User: A histidine sits on a helix beside two positively charged side chains in my target, a DUF4258 domain-containing protein from candidate phyla bacteria. What suits a nanobody here?

Target: MQVRFTVHALRKFALLRRHGVSVSKRQVVGAVEEPDRVDYSRLPLLIAQVGWDKRRVLRVVYKVEGGTKIVITFYPGMKSQYEKES

Starting nanobody: QLQLQESGPGLVKPSETLSLTCTVSGGSVSDELYFWGWIRQPPGKGLEWIGHIFPGEPPDYEPSLENRVTISVDTSKNQFSLKLSSVTAADTAVYYCARFHDFSPRQHRGQGTLVTVSS

The two are predicted to dock like this:
């Protein structure tokens, strides 16, 4: 499964850094390839989620085209908000 | 409060261009915290992504539609639009415009408009 980035996804690294959040491309690819969970409640968009640190997760918004996952955007979130459900 | 309102013809003839406008109130199409998109739901099928646009960036389209779709923004009217050319019966669907938050899963969808492609 290949992972590709939209123009905005590539720009999102700098945008998040301006808001005090450093995310590497490796971390985003890792989240999409080996997520802890996938949130399907926002179809047609998919959201891959992985632990980020003690209190936060990384959430990566993507779509699937042919066997390729295409990253649209990503953002941090609080575990208390996104890990309550089982 | 934010409202998204689709407008345009509900009936389009095969081979013609489907044209819809989303009028935004209670927010700005230029707000960099959001991106704006079009999705559709063909009868009896799931939601399909058509494309989206971030302020100041070129649009990104579903590859299977890329040759037929144009999404554009009119900041003076606070609107964004969809044009889908060379339509067939397969393009019959309920079309939604939507706003997506770039920093959370929050989204707002319009109420949808049925577009039927028929002679």

Model: That histidine is the target's His8. The nanobody's CDR loops surround it, while its framework covers the target's Pro44 and Leu45. All structures and binding effects here come from computation, not measurement. Numbering is sequential along each chain, and each variant is compared with the template, the best design so far.

User: Binder Pro105, in CDR3, rests against target Arg42, Tyr75 and Tyr82. What about Pro105 to Gly?

Model: It comes out far ahead in the prediction and becomes the template. Gly105 keeps a backbone hydrogen bond to Arg42, and both it and binder Ser104 gain one to Tyr75. Removing the ring probably frees the backbone to fit.

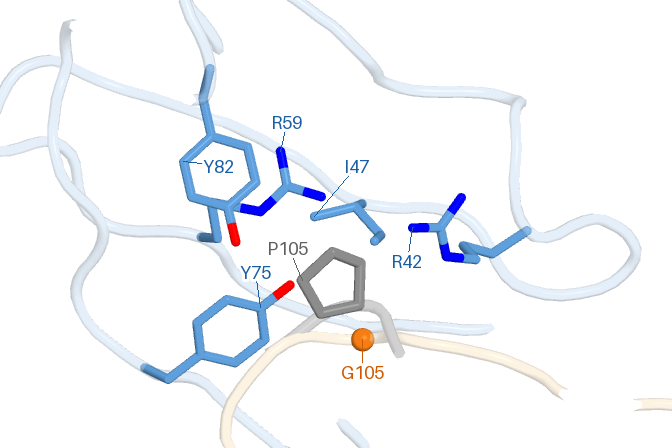
Pro105 (gray) to Gly (orange), with target Arg42, Tyr75 and Tyr82 in blue. Here and below, any dashes link polar atoms that lie close in one sampled model; the discussion ignores those that don't recur across predictions.

User: And Phe54 to Tyr, where CDR2 touches target His8?

Model: That is expected to hurt, so Phe54 stays. Tyrosine still meets His8, but binder Phe35 and Phe100 lose contacts, suggesting the hydroxyl disturbs nearby packing.

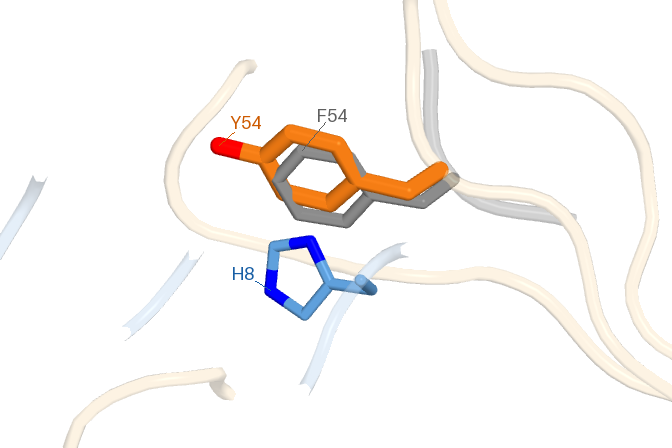
Phe54 to Tyr beside target His8.

User: Binder Asp102 hydrogen-bonds to target His8 and Thr73 and forms a salt bridge with Lys12. Suppose Asp102 to Gly accompanies Gly105 to Phe, by target Arg42 and Tyr75?

Model: The pair is predicted to be severely damaging. No reliable pose emerges; lost polar bonds, crowding or both could be responsible.

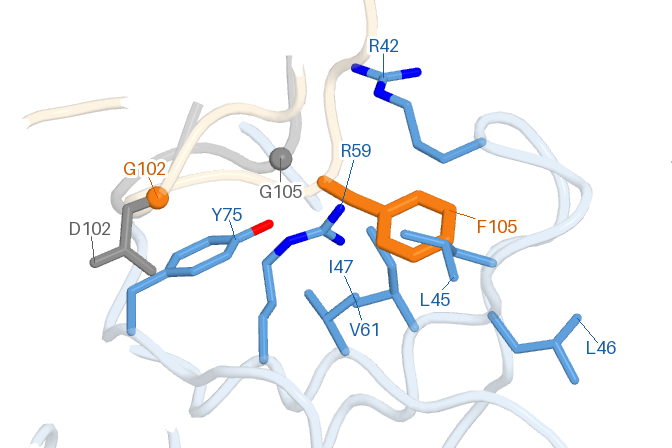
Asp102 to Gly and Gly105 to Phe, overlaid on the template's pose near target Arg42 and Tyr75.

User: What of Phe100 to Arg, whose ring lies on target Leu45 and Val61?

Model: It falls far behind in the prediction. Arginine keeps Leu45 and bonds to target Arg42's backbone, but brings two positive charges together, a likely penalty.

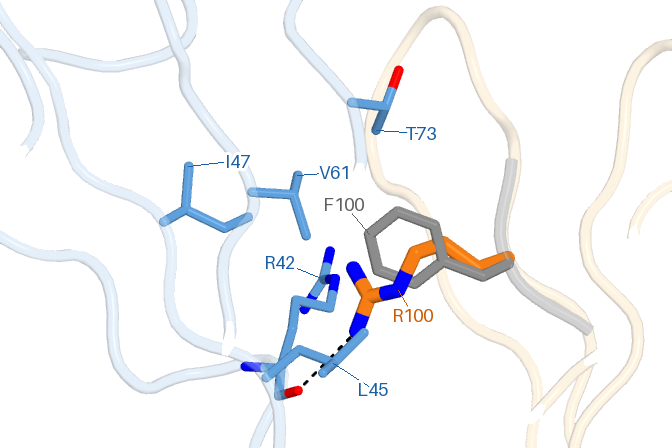
Phe100 to Arg among target Arg42, Leu45 and Val61.

User: Binder Tyr61 grazes target Lys63, and Ser104 bonds through its backbone to target Tyr75. How about Tyr61 to Gln with Ser104 to Trp?

Model: Together they are expected to hurt badly. Trp104 bonds to target Tyr82 instead, and binder Gly105 also loses Tyr75, suggesting a displaced loop, though neither replacement is isolated.

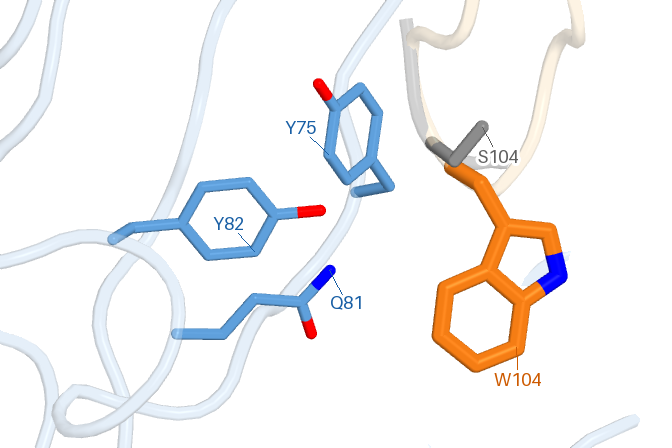
Ser104 to Trp near target Tyr75 and Tyr82.

User: Take Asp102 to Glu, at target His8, Lys12 and Thr73, with Phe103 to Thr, at target Lys12, Leu15 and Leu16.

Model: The prediction puts this far behind. Glutamate retains the salt bridge and side-chain hydrogen bonds but loses the backbone bond to Lys12, while threonine leaves the leucines uncovered. Either loss may matter.

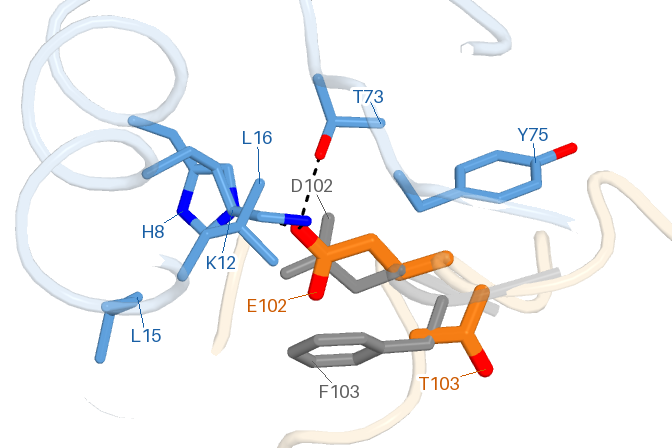
Asp102 to Glu and Phe103 to Thr, with target His8, Lys12 and Leu15.

User: Binder Phe35 touches target His8, Ile72 and Thr73, and binder His52 shares Ile72. What follows from Phe35 to Thr plus His52 to Trp?

Model: Heavy damage is predicted. Trp52 reaches target Leu45, but Thr35 has no stable partner and the nanobody shifts. Reduced framework contact with target Leu43 and Pro44 may contribute.

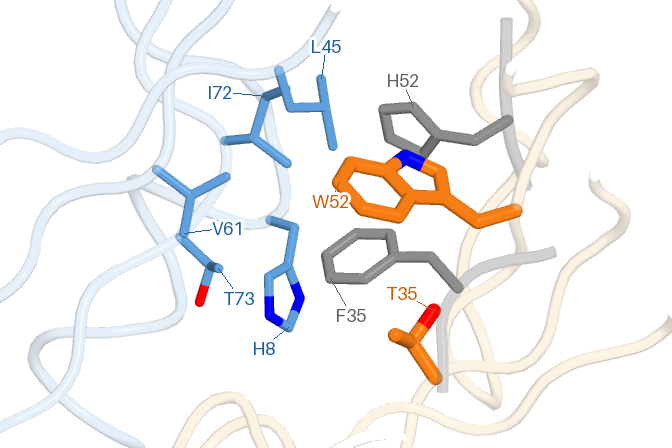
Phe35 to Thr and His52 to Trp around target Leu45 and Ile72.

User: And Phe54 to Gly, at target His8, with Ser104 to Asp, at target Tyr75?

Model: This is expected to hurt greatly. Without a dependable pose, contacts cannot explain why.

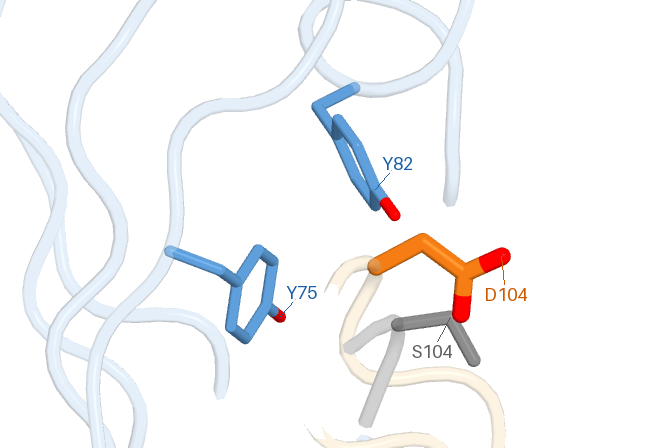
Ser104 to Asp beside target Tyr75 and Tyr82.

User: Consider Phe35 to Trp, over target His8, Ile72 and Thr73, with Ser104 to Leu, at target Tyr75.

Model: The variant comes out far behind in the prediction. Trp35 trades His8 for target Leu45 and Val61, while binder positions 104 and 105 lose their Tyr75 bonds. The new packing apparently cannot offset a disturbed CDR3.

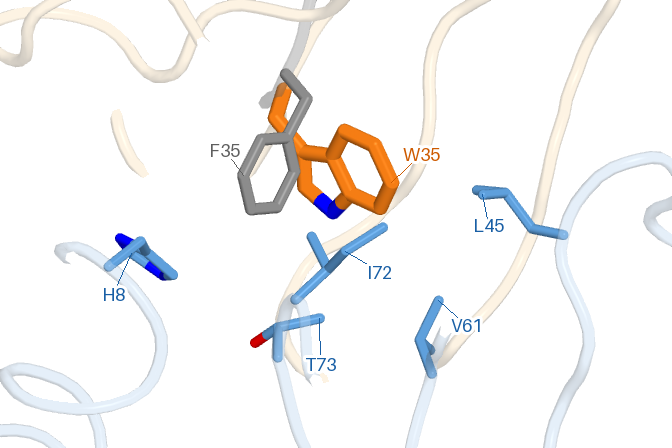
Phe35 to Trp among target Leu45, Val61 and Ile72.

User: Binder Asp60 touches target Thr6 and pairs with Lys63. What about Asp60 to Phe with Phe103 to Tyr, on target Lys12, Leu15 and Leu16?

Model: This is predicted to be advantageous, and both enter the template. Phe60 covers target Thr6, Lys63 and Ile70, while binder Glu62 takes over the salt bridge. Tyr103 keeps Lys12 and Leu16. Burying more surface while preserving a charge pair plausibly helps, though the credit cannot be divided.

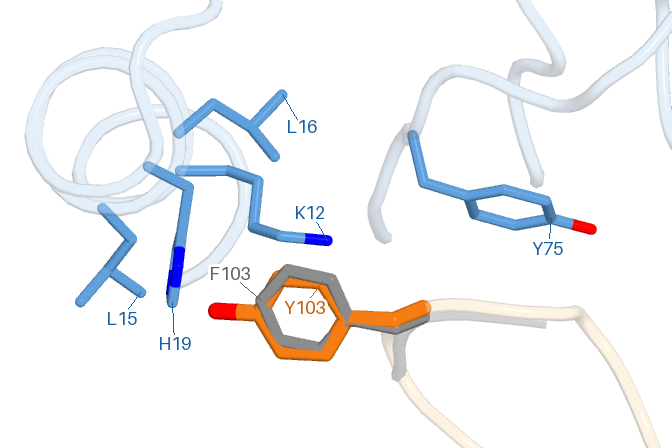
Phe103 to Tyr against target Lys12, Leu15 and Leu16.

User: How does Asp102 to Arg fare, amid target His8, Lys12 and Thr73?

Model: It is predicted to be very damaging, with no trustworthy pose. A long, positive side chain probably suits neither the space nor the neighboring lysine.

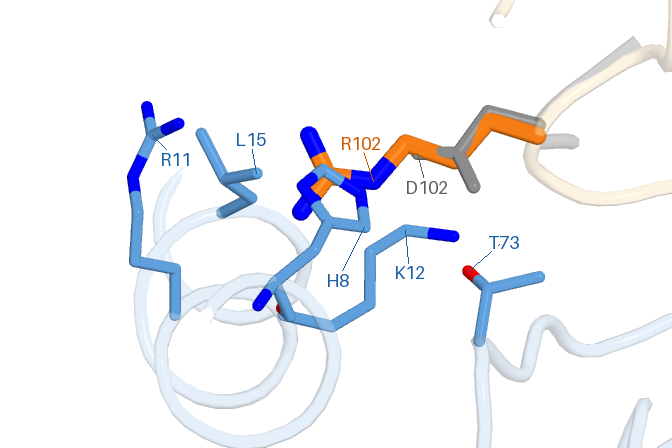
Asp102 to Arg, overlaid on the template's pose near target His8 and Lys12.

User: Binder Arg106 only brushes target Arg42. What about Arg106 to Phe?

Model: It lands far behind in the prediction, without a convincing pose. So faint a contact does not explain that; arginine may support the loop's shape.

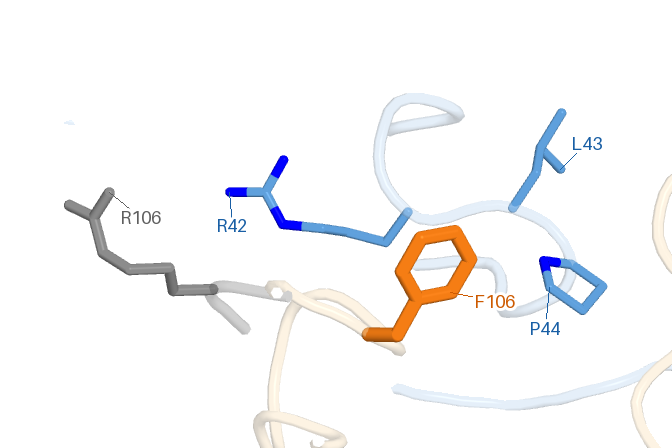
Arg106 to Phe, overlaid on the template's pose near target Arg42.

User: Suppose Tyr103 to Phe, on target Lys12 and Leu16, joins Gly105 to Pro, at target Arg42 and Tyr75?

Model: Restoring these starting residues is expected to hurt considerably. Phe103 regains target Leu15, but Pro105 lacks the Tyr75 bond, consistent with the earlier preference for glycine.

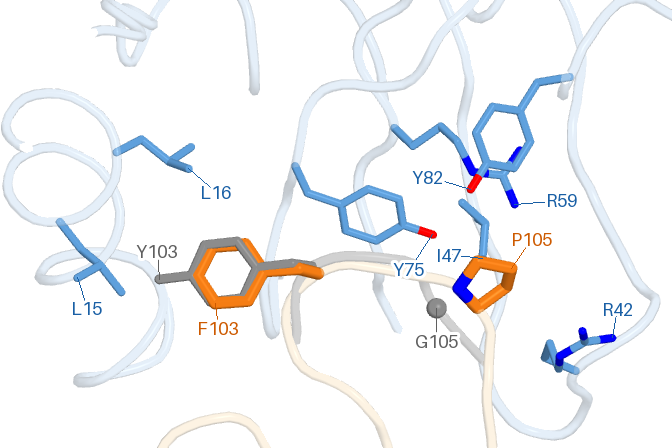
Tyr103 to Phe and Gly105 to Pro, with target Leu15, Arg42 and Tyr75.

User: And Phe100 to Leu, on target Arg42, Leu45 and Val61, with Tyr103 to Trp, on target Lys12 and Leu16?

Model: The pair comes out ahead in the prediction and becomes the template. Leu100 keeps only Leu45, while Trp103 adds target Leu15 and His19. Broader coverage of the helix may be the benefit, but leucine could contribute too.

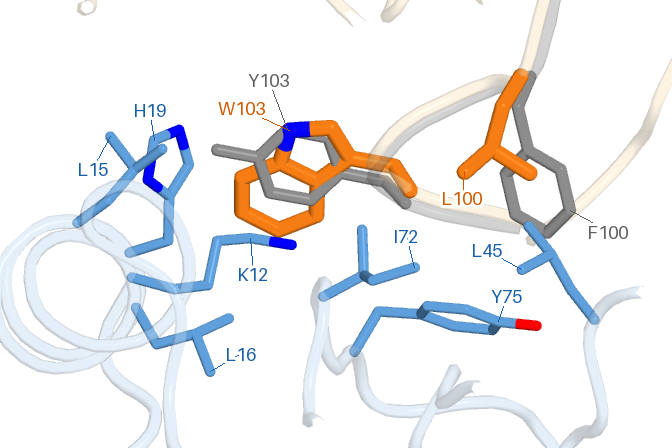
Phe100 to Leu and Tyr103 to Trp, with target Leu15, His19 and Leu45.

User: What about Ser104 to Leu and Gly105 to Tyr, whose backbones bond to target Tyr75 and Arg42 respectively?

Model: They are predicted to be highly damaging. Tyr105 lies against target Arg42, Ile47 and Arg59, but both backbone bonds vanish, probably because bulk displaces the loop.

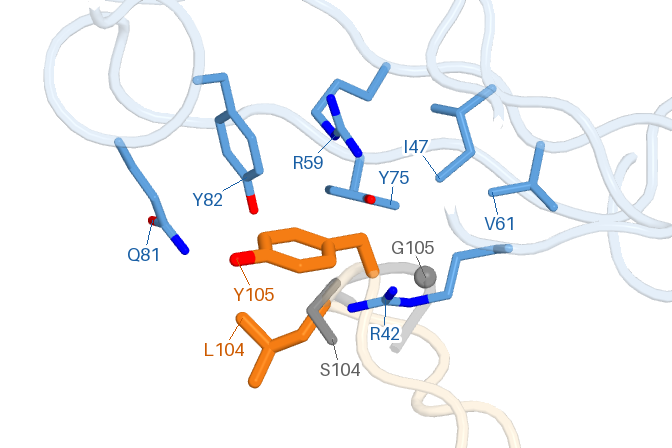
Ser104 to Leu and Gly105 to Tyr near target Arg42, Arg59 and Tyr75.

User: Binder Pro58 touches target Val7. How about Pro58 to Val with Gly105 to Phe, at target Arg42?

Model: The prediction leaves this far behind, with no settled pose. Crowding at 105 would fit the other variants, although valine's share is unknown.

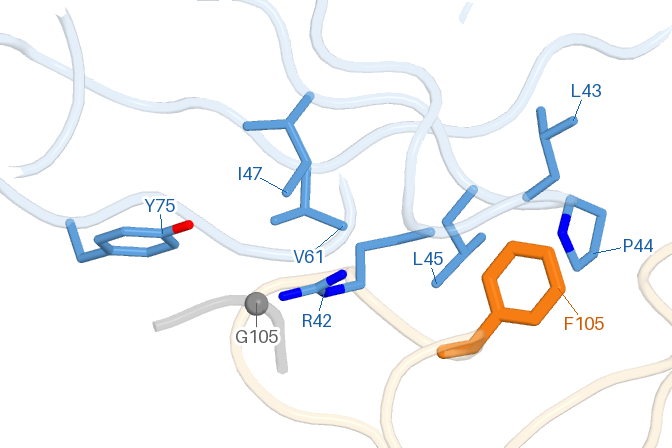
Gly105 to Phe, overlaid on the template's pose near target Arg42 and Tyr75.

User: Binder Trp103 spans target Lys12, Leu15, Leu16 and His19, and binder Gln107 bonds to target Arg42's backbone. What of Trp103 to Phe with Gln107 to Met?

Model: This is predicted to be tolerated, about level, so the template stays. Phe103 gives up Leu16 and His19, while Met107 leans on target Arg42 and Leu45. Losses and gains may cancel.

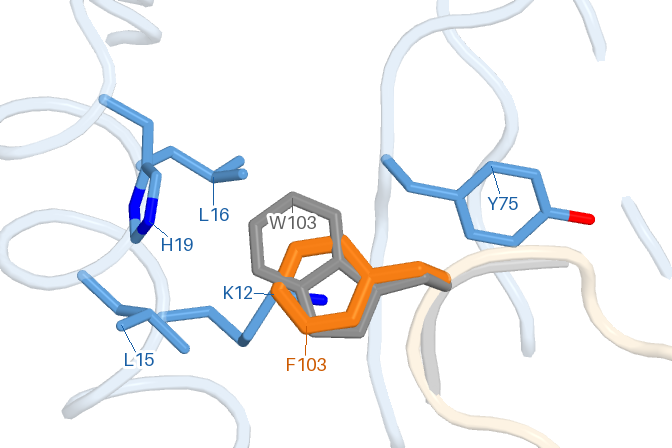
Trp103 to Phe beside target Lys12, Leu15, Leu16 and His19.

User: And Arg106 to Trp, at that light contact with target Arg42?

Model: It is expected to hurt severely. As with phenylalanine, no credible pose results, and the contacts leave the cause open.

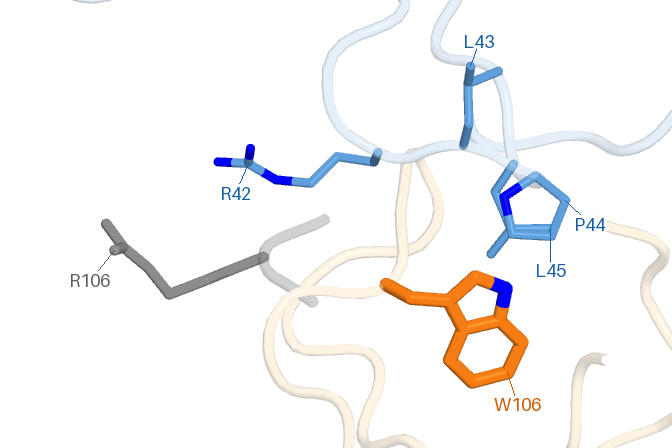
Arg106 to Trp, overlaid on the template's pose near target Arg42.

User: Which design is best overall?

Model: The one carrying Asp60 to Phe, Phe100 to Leu, Phe103 to Trp and Pro105 to Gly. It is far ahead of the start in the prediction, with a confidently modelled interface.

Final nanobody: QLQLQESGPGLVKPSETLSLTCTVSGGSVSDELYFWGWIRQPPGKGLEWIGHIFPGEPPFYEPSLENRVTISVDTSKNQFSLKLSSVTAADTAVYYCARLHDWSGRQHRGQGTLVTVSS

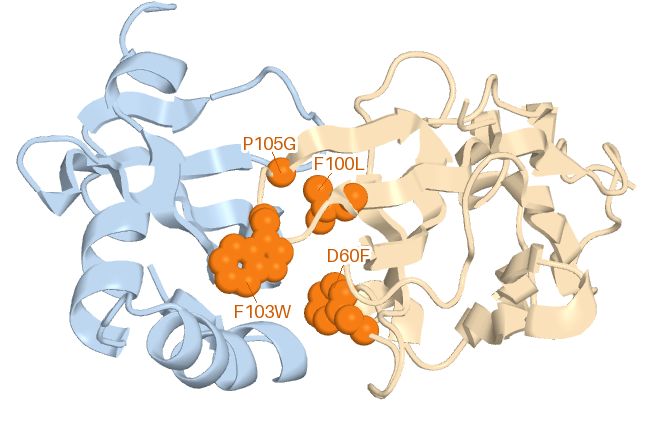
The final complex, with the target pale blue, the binder pale orange and changed side chains as orange spheres.

User: What does this target want from a binder?

Model: The predictions favor a close-fitting CDR3: Asp102 against target His8, Lys12 and Thr73, an aromatic at 103 along the helix, and small Ser104 and Gly105 offering backbone bonds to target Tyr75 and Arg42. They also favor keeping binder Phe35, Phe54 and Arg106, and the framework's cover of target Pro44. Hydrophobic side chains appear to suit binder positions 60 and 100, though Phe60 and Leu100 each arrived with another replacement.

The predictions argue against positive charge at binder positions 100 or 102, proline at 105, aromatics at 106 and, from paired replacements only, bulk at 104 or 105.